Interviewer: The target is an Actinomycetes Regulator of ribonuclease activity B domain-containing protein: MTSELTEHHEANAALVQQRIGMGDHPASPRPLDHLAVVPRRRAAAVQSDLEAAGFRVDGVQRGLRRARIEFSRIDAADLDTADAFTREIVEIVGRHGGGYDGWAGYLVAGPAGG

The starting nanobody, numbered sequentially like the target, is: QVQLQESGGGLVQAGGSLRLSCTTSGRTSSIRTMSWFRQAPGEEREFVGAILWSDGNTDYADSVKGRFTISRDNAKNTFYLQMNSLKTEDTAVYYCAASRYEWPVSLRFYDYWGQGTQVTVSS

Designer: All structures and effects on binding here are model predictions, not measurements.

Interviewer: What do T58A and E102D do in the nanobody?

Designer: Thr58 has no stable contact, while Glu102, in CDR3, shares a backbone hydrogen bond with target Gly105 and rests against Tyr106. The pair is predicted to be advantageous and enters the parent sequence. Asp102 keeps those contacts and adds packing against Gly105; Ala58 stays unengaged. The shorter acid may fit better, though neither mutation is isolated.

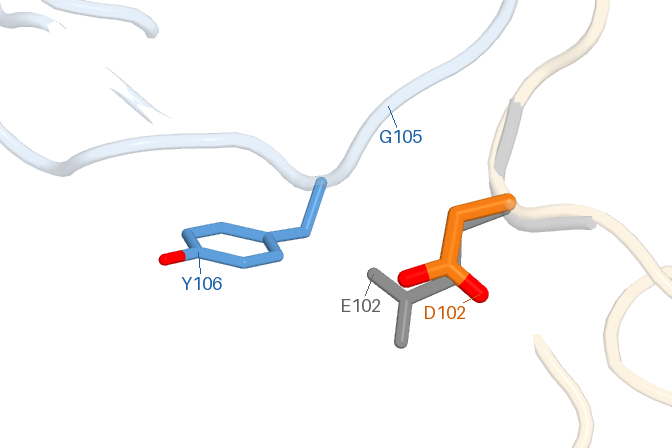
E102D beside target Gly105 and Tyr106, with the old side chain gray, the new one orange and target residues blue. Only one of the repeated predictions is pictured each time, with dashes for its possible hydrogen bonds; the text follows the consensus of the predictions, so the two can differ.

Interviewer: What about P104L with R108W?

Designer: Pro104 grazes target Leu15, Trp103 and Ala104, and Arg108 lies against target Asp101. The predicted effect is strongly negative. No reliable binding pose emerges, so contacts cannot explain why.

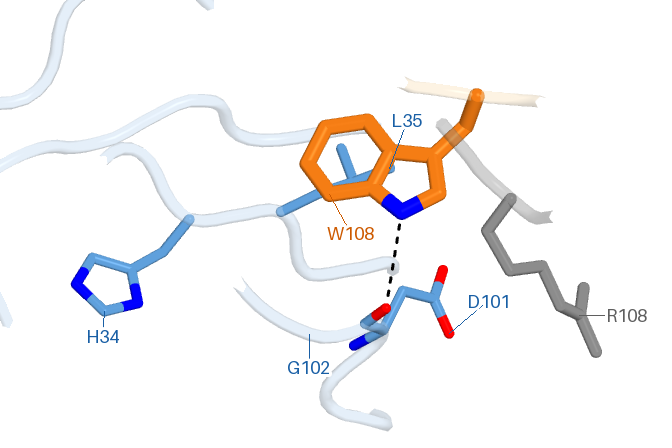
R108W near target Leu35 and Asp101.

Interviewer: And D59F with V105I?

Designer: Asp59, in CDR2, touches target Gln18 and Met22, hydrogen-bonding to the former. Val105 sits against target Ala11, Leu15, Gly102 and Trp103, pairing backbones with that tryptophan. This mutant is predicted to boost binding and becomes the parent sequence. Both positions keep their partners, though Phe59 lacks the hydrogen bond. Isoleucine may better fill the space between helix and strand, but either mutation could be responsible.

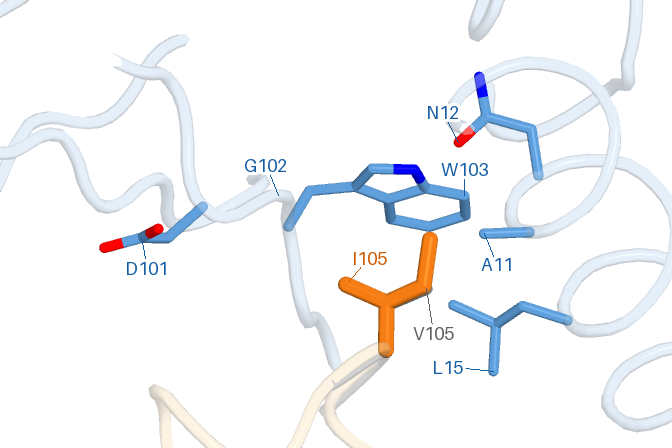
V105I among target Ala11, Leu15, Gly102 and Trp103.

Interviewer: How do R100D and W103R fare?

Designer: Arg100 forms a salt bridge with target Glu70, close to Arg68, and the nanobody's Trp103 covers target Met22 and Leu107. The pair is computed to be highly unfavorable. Asp100 finds no lasting partner, Arg103 retains only Leu107, and the backbone bond to target Gly105 disappears. Losing both charge pairing and nonpolar surface probably matters.

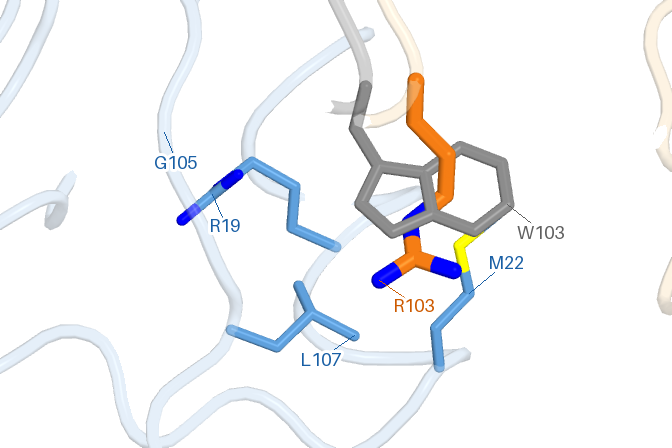
W103R near target Met22 and Leu107.

Interviewer: What happens with R108Q and F109R?

Designer: Arg108 makes a salt bridge to target Asp101, and its backbone bonds to target Arg68. Phe109 lies on target Leu35, Gly102, Trp103 and Ala104. The mutant is predicted to be severely damaging, with no dependable pose. Plausibly, a charge suits that largely nonpolar patch poorly, and glutamine cannot replace the salt bridge.

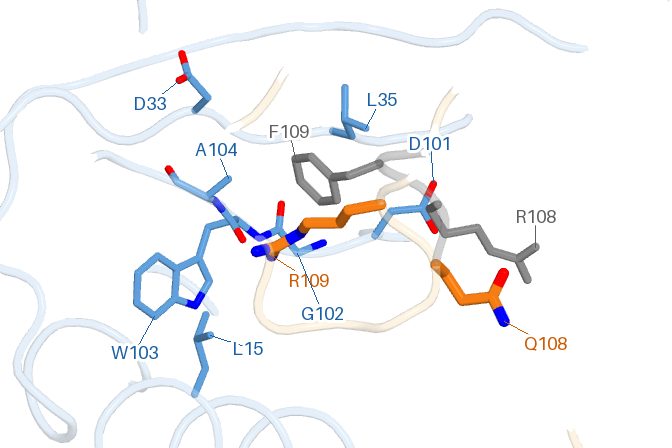
F109R and R108Q laid onto the parent's pose, near target Leu35, Asp101 and Trp103.

Interviewer: And D102L with W103V?

Designer: Asp102 meets target Gly105 and Tyr106, and Trp103 meets target Met22 and Leu107. These mutations are predicted to diminish binding. Both new residues only brush the target, and the bond to Gly105 is gone. Nonpolar character alone seems insufficient here.

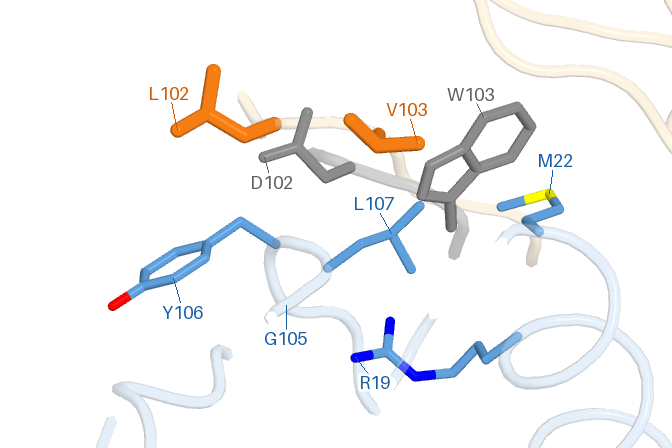
W103V and D102L beside target Met22, Gly105, Tyr106 and Leu107.

Interviewer: What of D102R with S106N?

Designer: Asp102 bonds to the target backbone at Gly105, and Ser106 does so at Asp101. The predicted effect is sharply negative. Asn106 keeps its bond, but Arg102 hardly makes contact, and the nanobody's Trp103 leaves target Met22, suggesting a shifted loop.

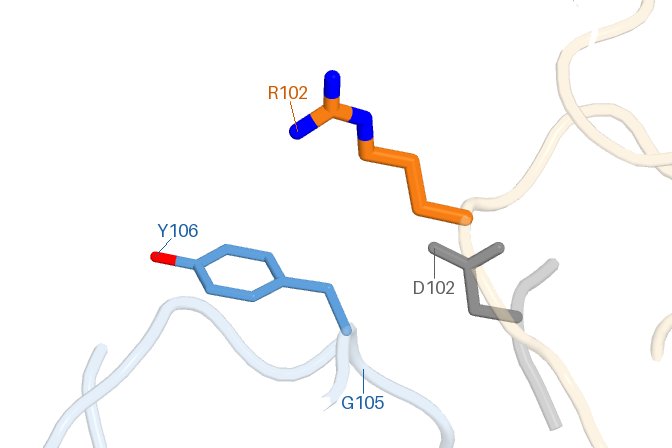
D102R beside target Gly105 and Tyr106.

Interviewer: How about Y101R and P104Y?

Designer: Tyr101 rests on target Asp33 and Ala104, while Pro104 skims target Trp103 and Ala104. The combination is computed to be very unfavorable and cannot be placed with confidence. Both mutants lacking Pro104 behave this way, so it may shape the loop, although each carries another mutation.

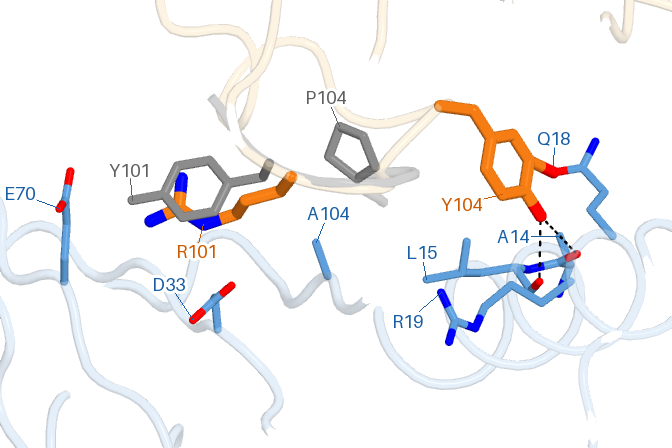
Y101R and P104Y with target Leu15, Gln18, Asp33 and Ala104.

Interviewer: And F59D with I105G?

Designer: Phe59 touches target Gln18 and Met22, and Ile105 nestles among target Ala11, Leu15, Gly102 and Trp103. This mutant is predicted to be damaging. Asp59 touches only Met22. Glycine preserves the backbone bond to target Trp103 but none of the packing, a likely cost of having no side chain.

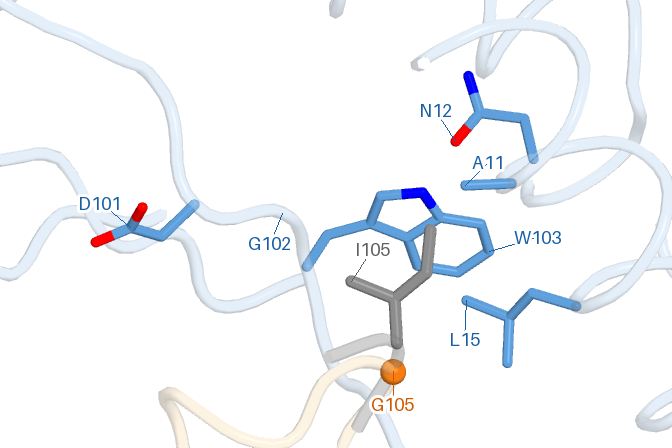
I105G among target Ala11, Leu15, Gly102 and Trp103.

Interviewer: What do D102N and S106D do?

Designer: The old residues bond to target Gly105 and Asp101, respectively. The pair is predicted to diminish binding greatly. Both bonds vanish: Asn102 retains only target Tyr106, and Asp106 scarcely reaches Asp101. Repulsion between those two acids may contribute.

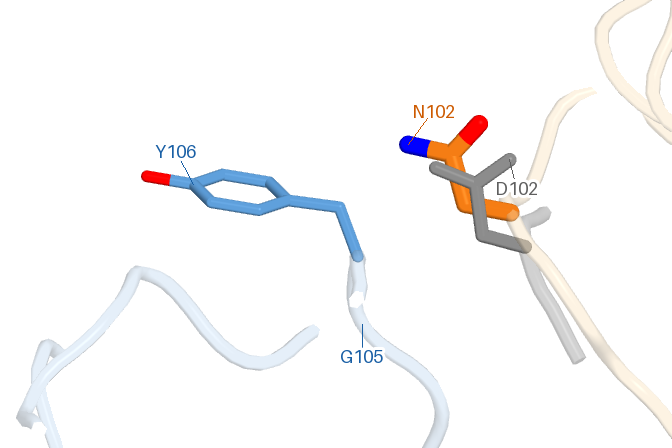
D102N beside target Gly105 and Tyr106.

Interviewer: And I105L with S106F?

Designer: Ile105 sits between helix and strand, bonded to target Trp103, while Ser106 holds the backbone of target Asp101. The predicted effect is negative. Leu105 now touches target Leu15 and Gln18, and Phe106 takes over isoleucine's packing partners. Both hydrogen bonds are lost, and the new packing apparently cannot compensate.

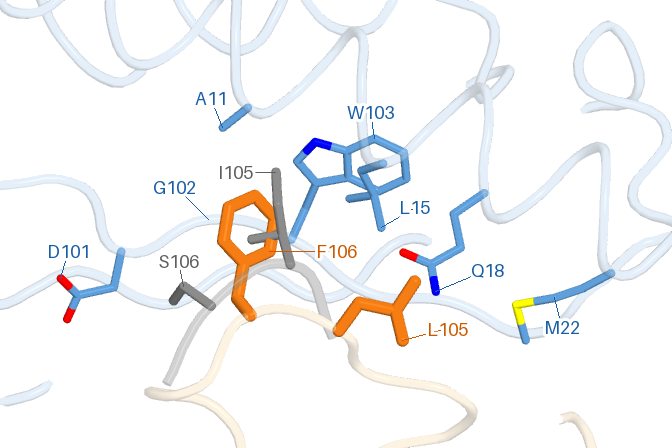
I105L and S106F near target Ala11, Leu15, Gln18 and Trp103.

Interviewer: What about I105V with S106N?

Designer: Again, Ile105 contacts target Ala11, Leu15, Gly102 and Trp103, and Ser106 bonds to target Asp101. This pair is computed to be strongly unfavorable. The hydrogen bonds survive, but valine misses Ala11 and Gly102. That hardly explains so large a drop; asparagine may fit poorly, since both mutants carrying Asn106 fare badly.

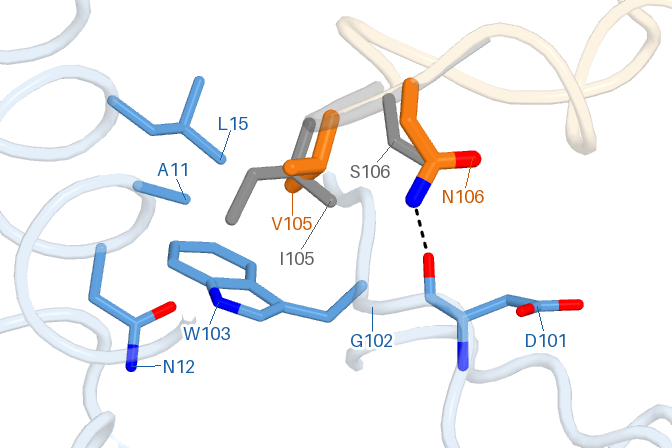
I105V and S106N near target Leu15, Asp101 and Trp103.

Interviewer: How do I105T and R108W fare?

Designer: Ile105 occupies that same niche, and Arg108 engages target Asp101 and Arg68. The mutant is predicted to be very damaging. Thr105 adds a hydrogen bond to the backbone of target Trp103 but loses Ala11 and Gly102. Trp108 touches Asp101 without a salt bridge and releases Arg68. Reduced packing and lost charge pairing could both contribute.

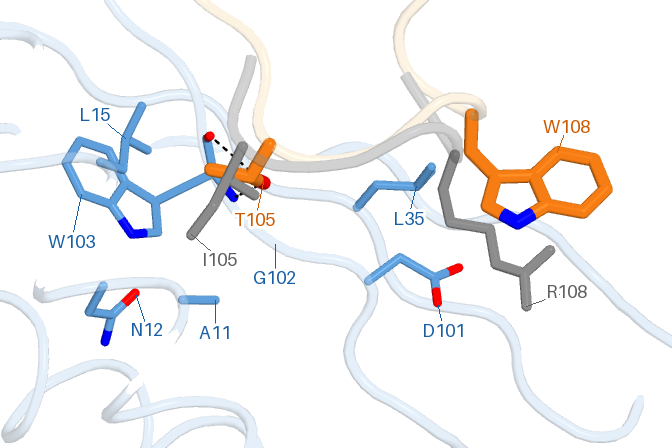
I105T and R108W near target Leu15, Asp101 and Trp103.

Interviewer: And N57R with F59D?

Designer: Asn57 has no consistent partner, and Phe59 leans on target Gln18 and Met22. The predicted effect is positive, making this the parent sequence. Arg57 bonds to the backbone of target Met22 and lies against Leu107, while Asp59 keeps the packing and regains its Gln18 bond. The nanobody's Trp103 trades Leu107 for a bond to Gln18, and its Leu52 now reaches Leu107. This wider network probably explains the gain.

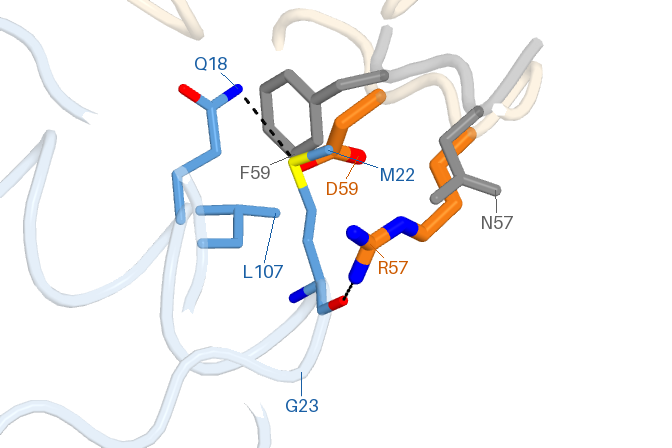
F59D and N57R beside target Gln18, Met22 and Leu107.

Interviewer: What happens with I105Y and F109L?

Designer: Ile105 now touches target Asn12 alongside its earlier partners, and Phe109 covers target Leu35 and Gly102 through Ala104. These mutations are predicted to diminish binding sharply, leaving no trustworthy pose. Tyrosine may crowd its niche, or leucine may cover less than the ring it replaces.

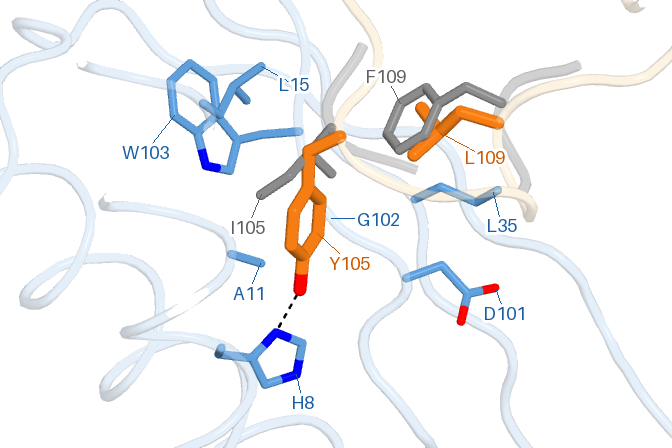
I105Y and F109L near target Ala11, Leu15, Leu35 and Trp103.

Interviewer: And R57N with F109Y?

Designer: Arg57 engages target Met22 and Leu107, and Phe109 sits on the patch around target Leu35. The pair is computed to be highly unfavorable, and no convincing pose results. Because earlier parents accommodate Asn57, suspicion falls on tyrosine's hydroxyl, which may be costly to bury.

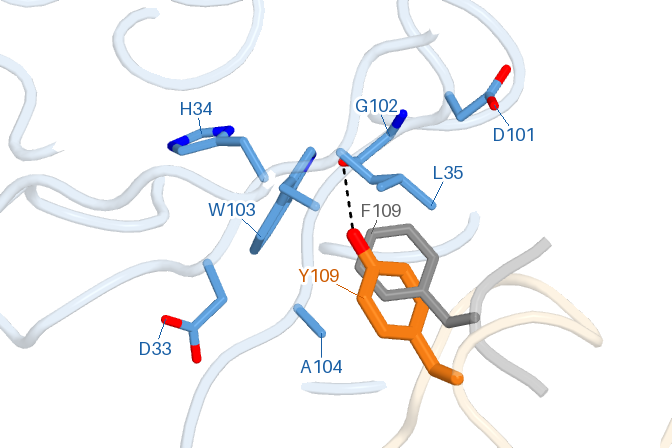
F109Y near target Leu35, Gly102, Trp103 and Ala104.

Interviewer: Which sequence ranks highest overall?

Designer: The one carrying N57R, T58A, E102D and V105I, predicted to bind far better than the start: QVQLQESGGGLVQAGGSLRLSCTTSGRTSSIRTMSWFRQAPGEEREFVGAILWSDGRADYADSVKGRFTISRDNAKNTFYLQMNSLKTEDTAVYYCAASRYDWPISLRFYDYWGQGTQVTVSS

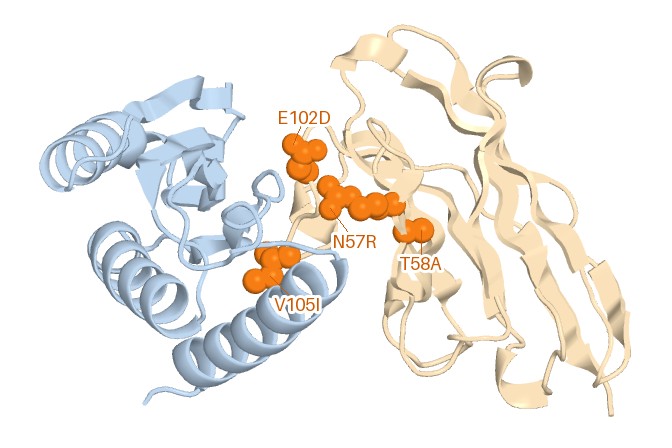
The final complex, with the target pale blue, the nanobody pale orange and side chains that differ from the start as orange spheres.

Interviewer: What does this target want from a binder?

Designer: The predictions favor a CDR3 that hydrogen-bonds to the target's backbone: Asp102 to target Gly105, Ile105 to target Trp103, and a small, polar Ser106 to target Asp101. They also favor closely fitted nonpolar groups, with branched Ile105 between helix and strand, Phe109 over target Leu35, and the nanobody's Trp103 against target Met22. Around these, Arg100, Arg108 and Asp111 pair with target Glu70, Asp101 and Arg68, respectively, while Arg57 and Asp59 in CDR2 bond to the target's helix.

The predictions argue against shrinking or greatly enlarging binder residue 105, adding bulk or charge at 106, adding polarity at 109, removing the salt bridges, or replacing Tyr101 and Pro104. Since the mutations come in pairs, each single-position preference remains an inference.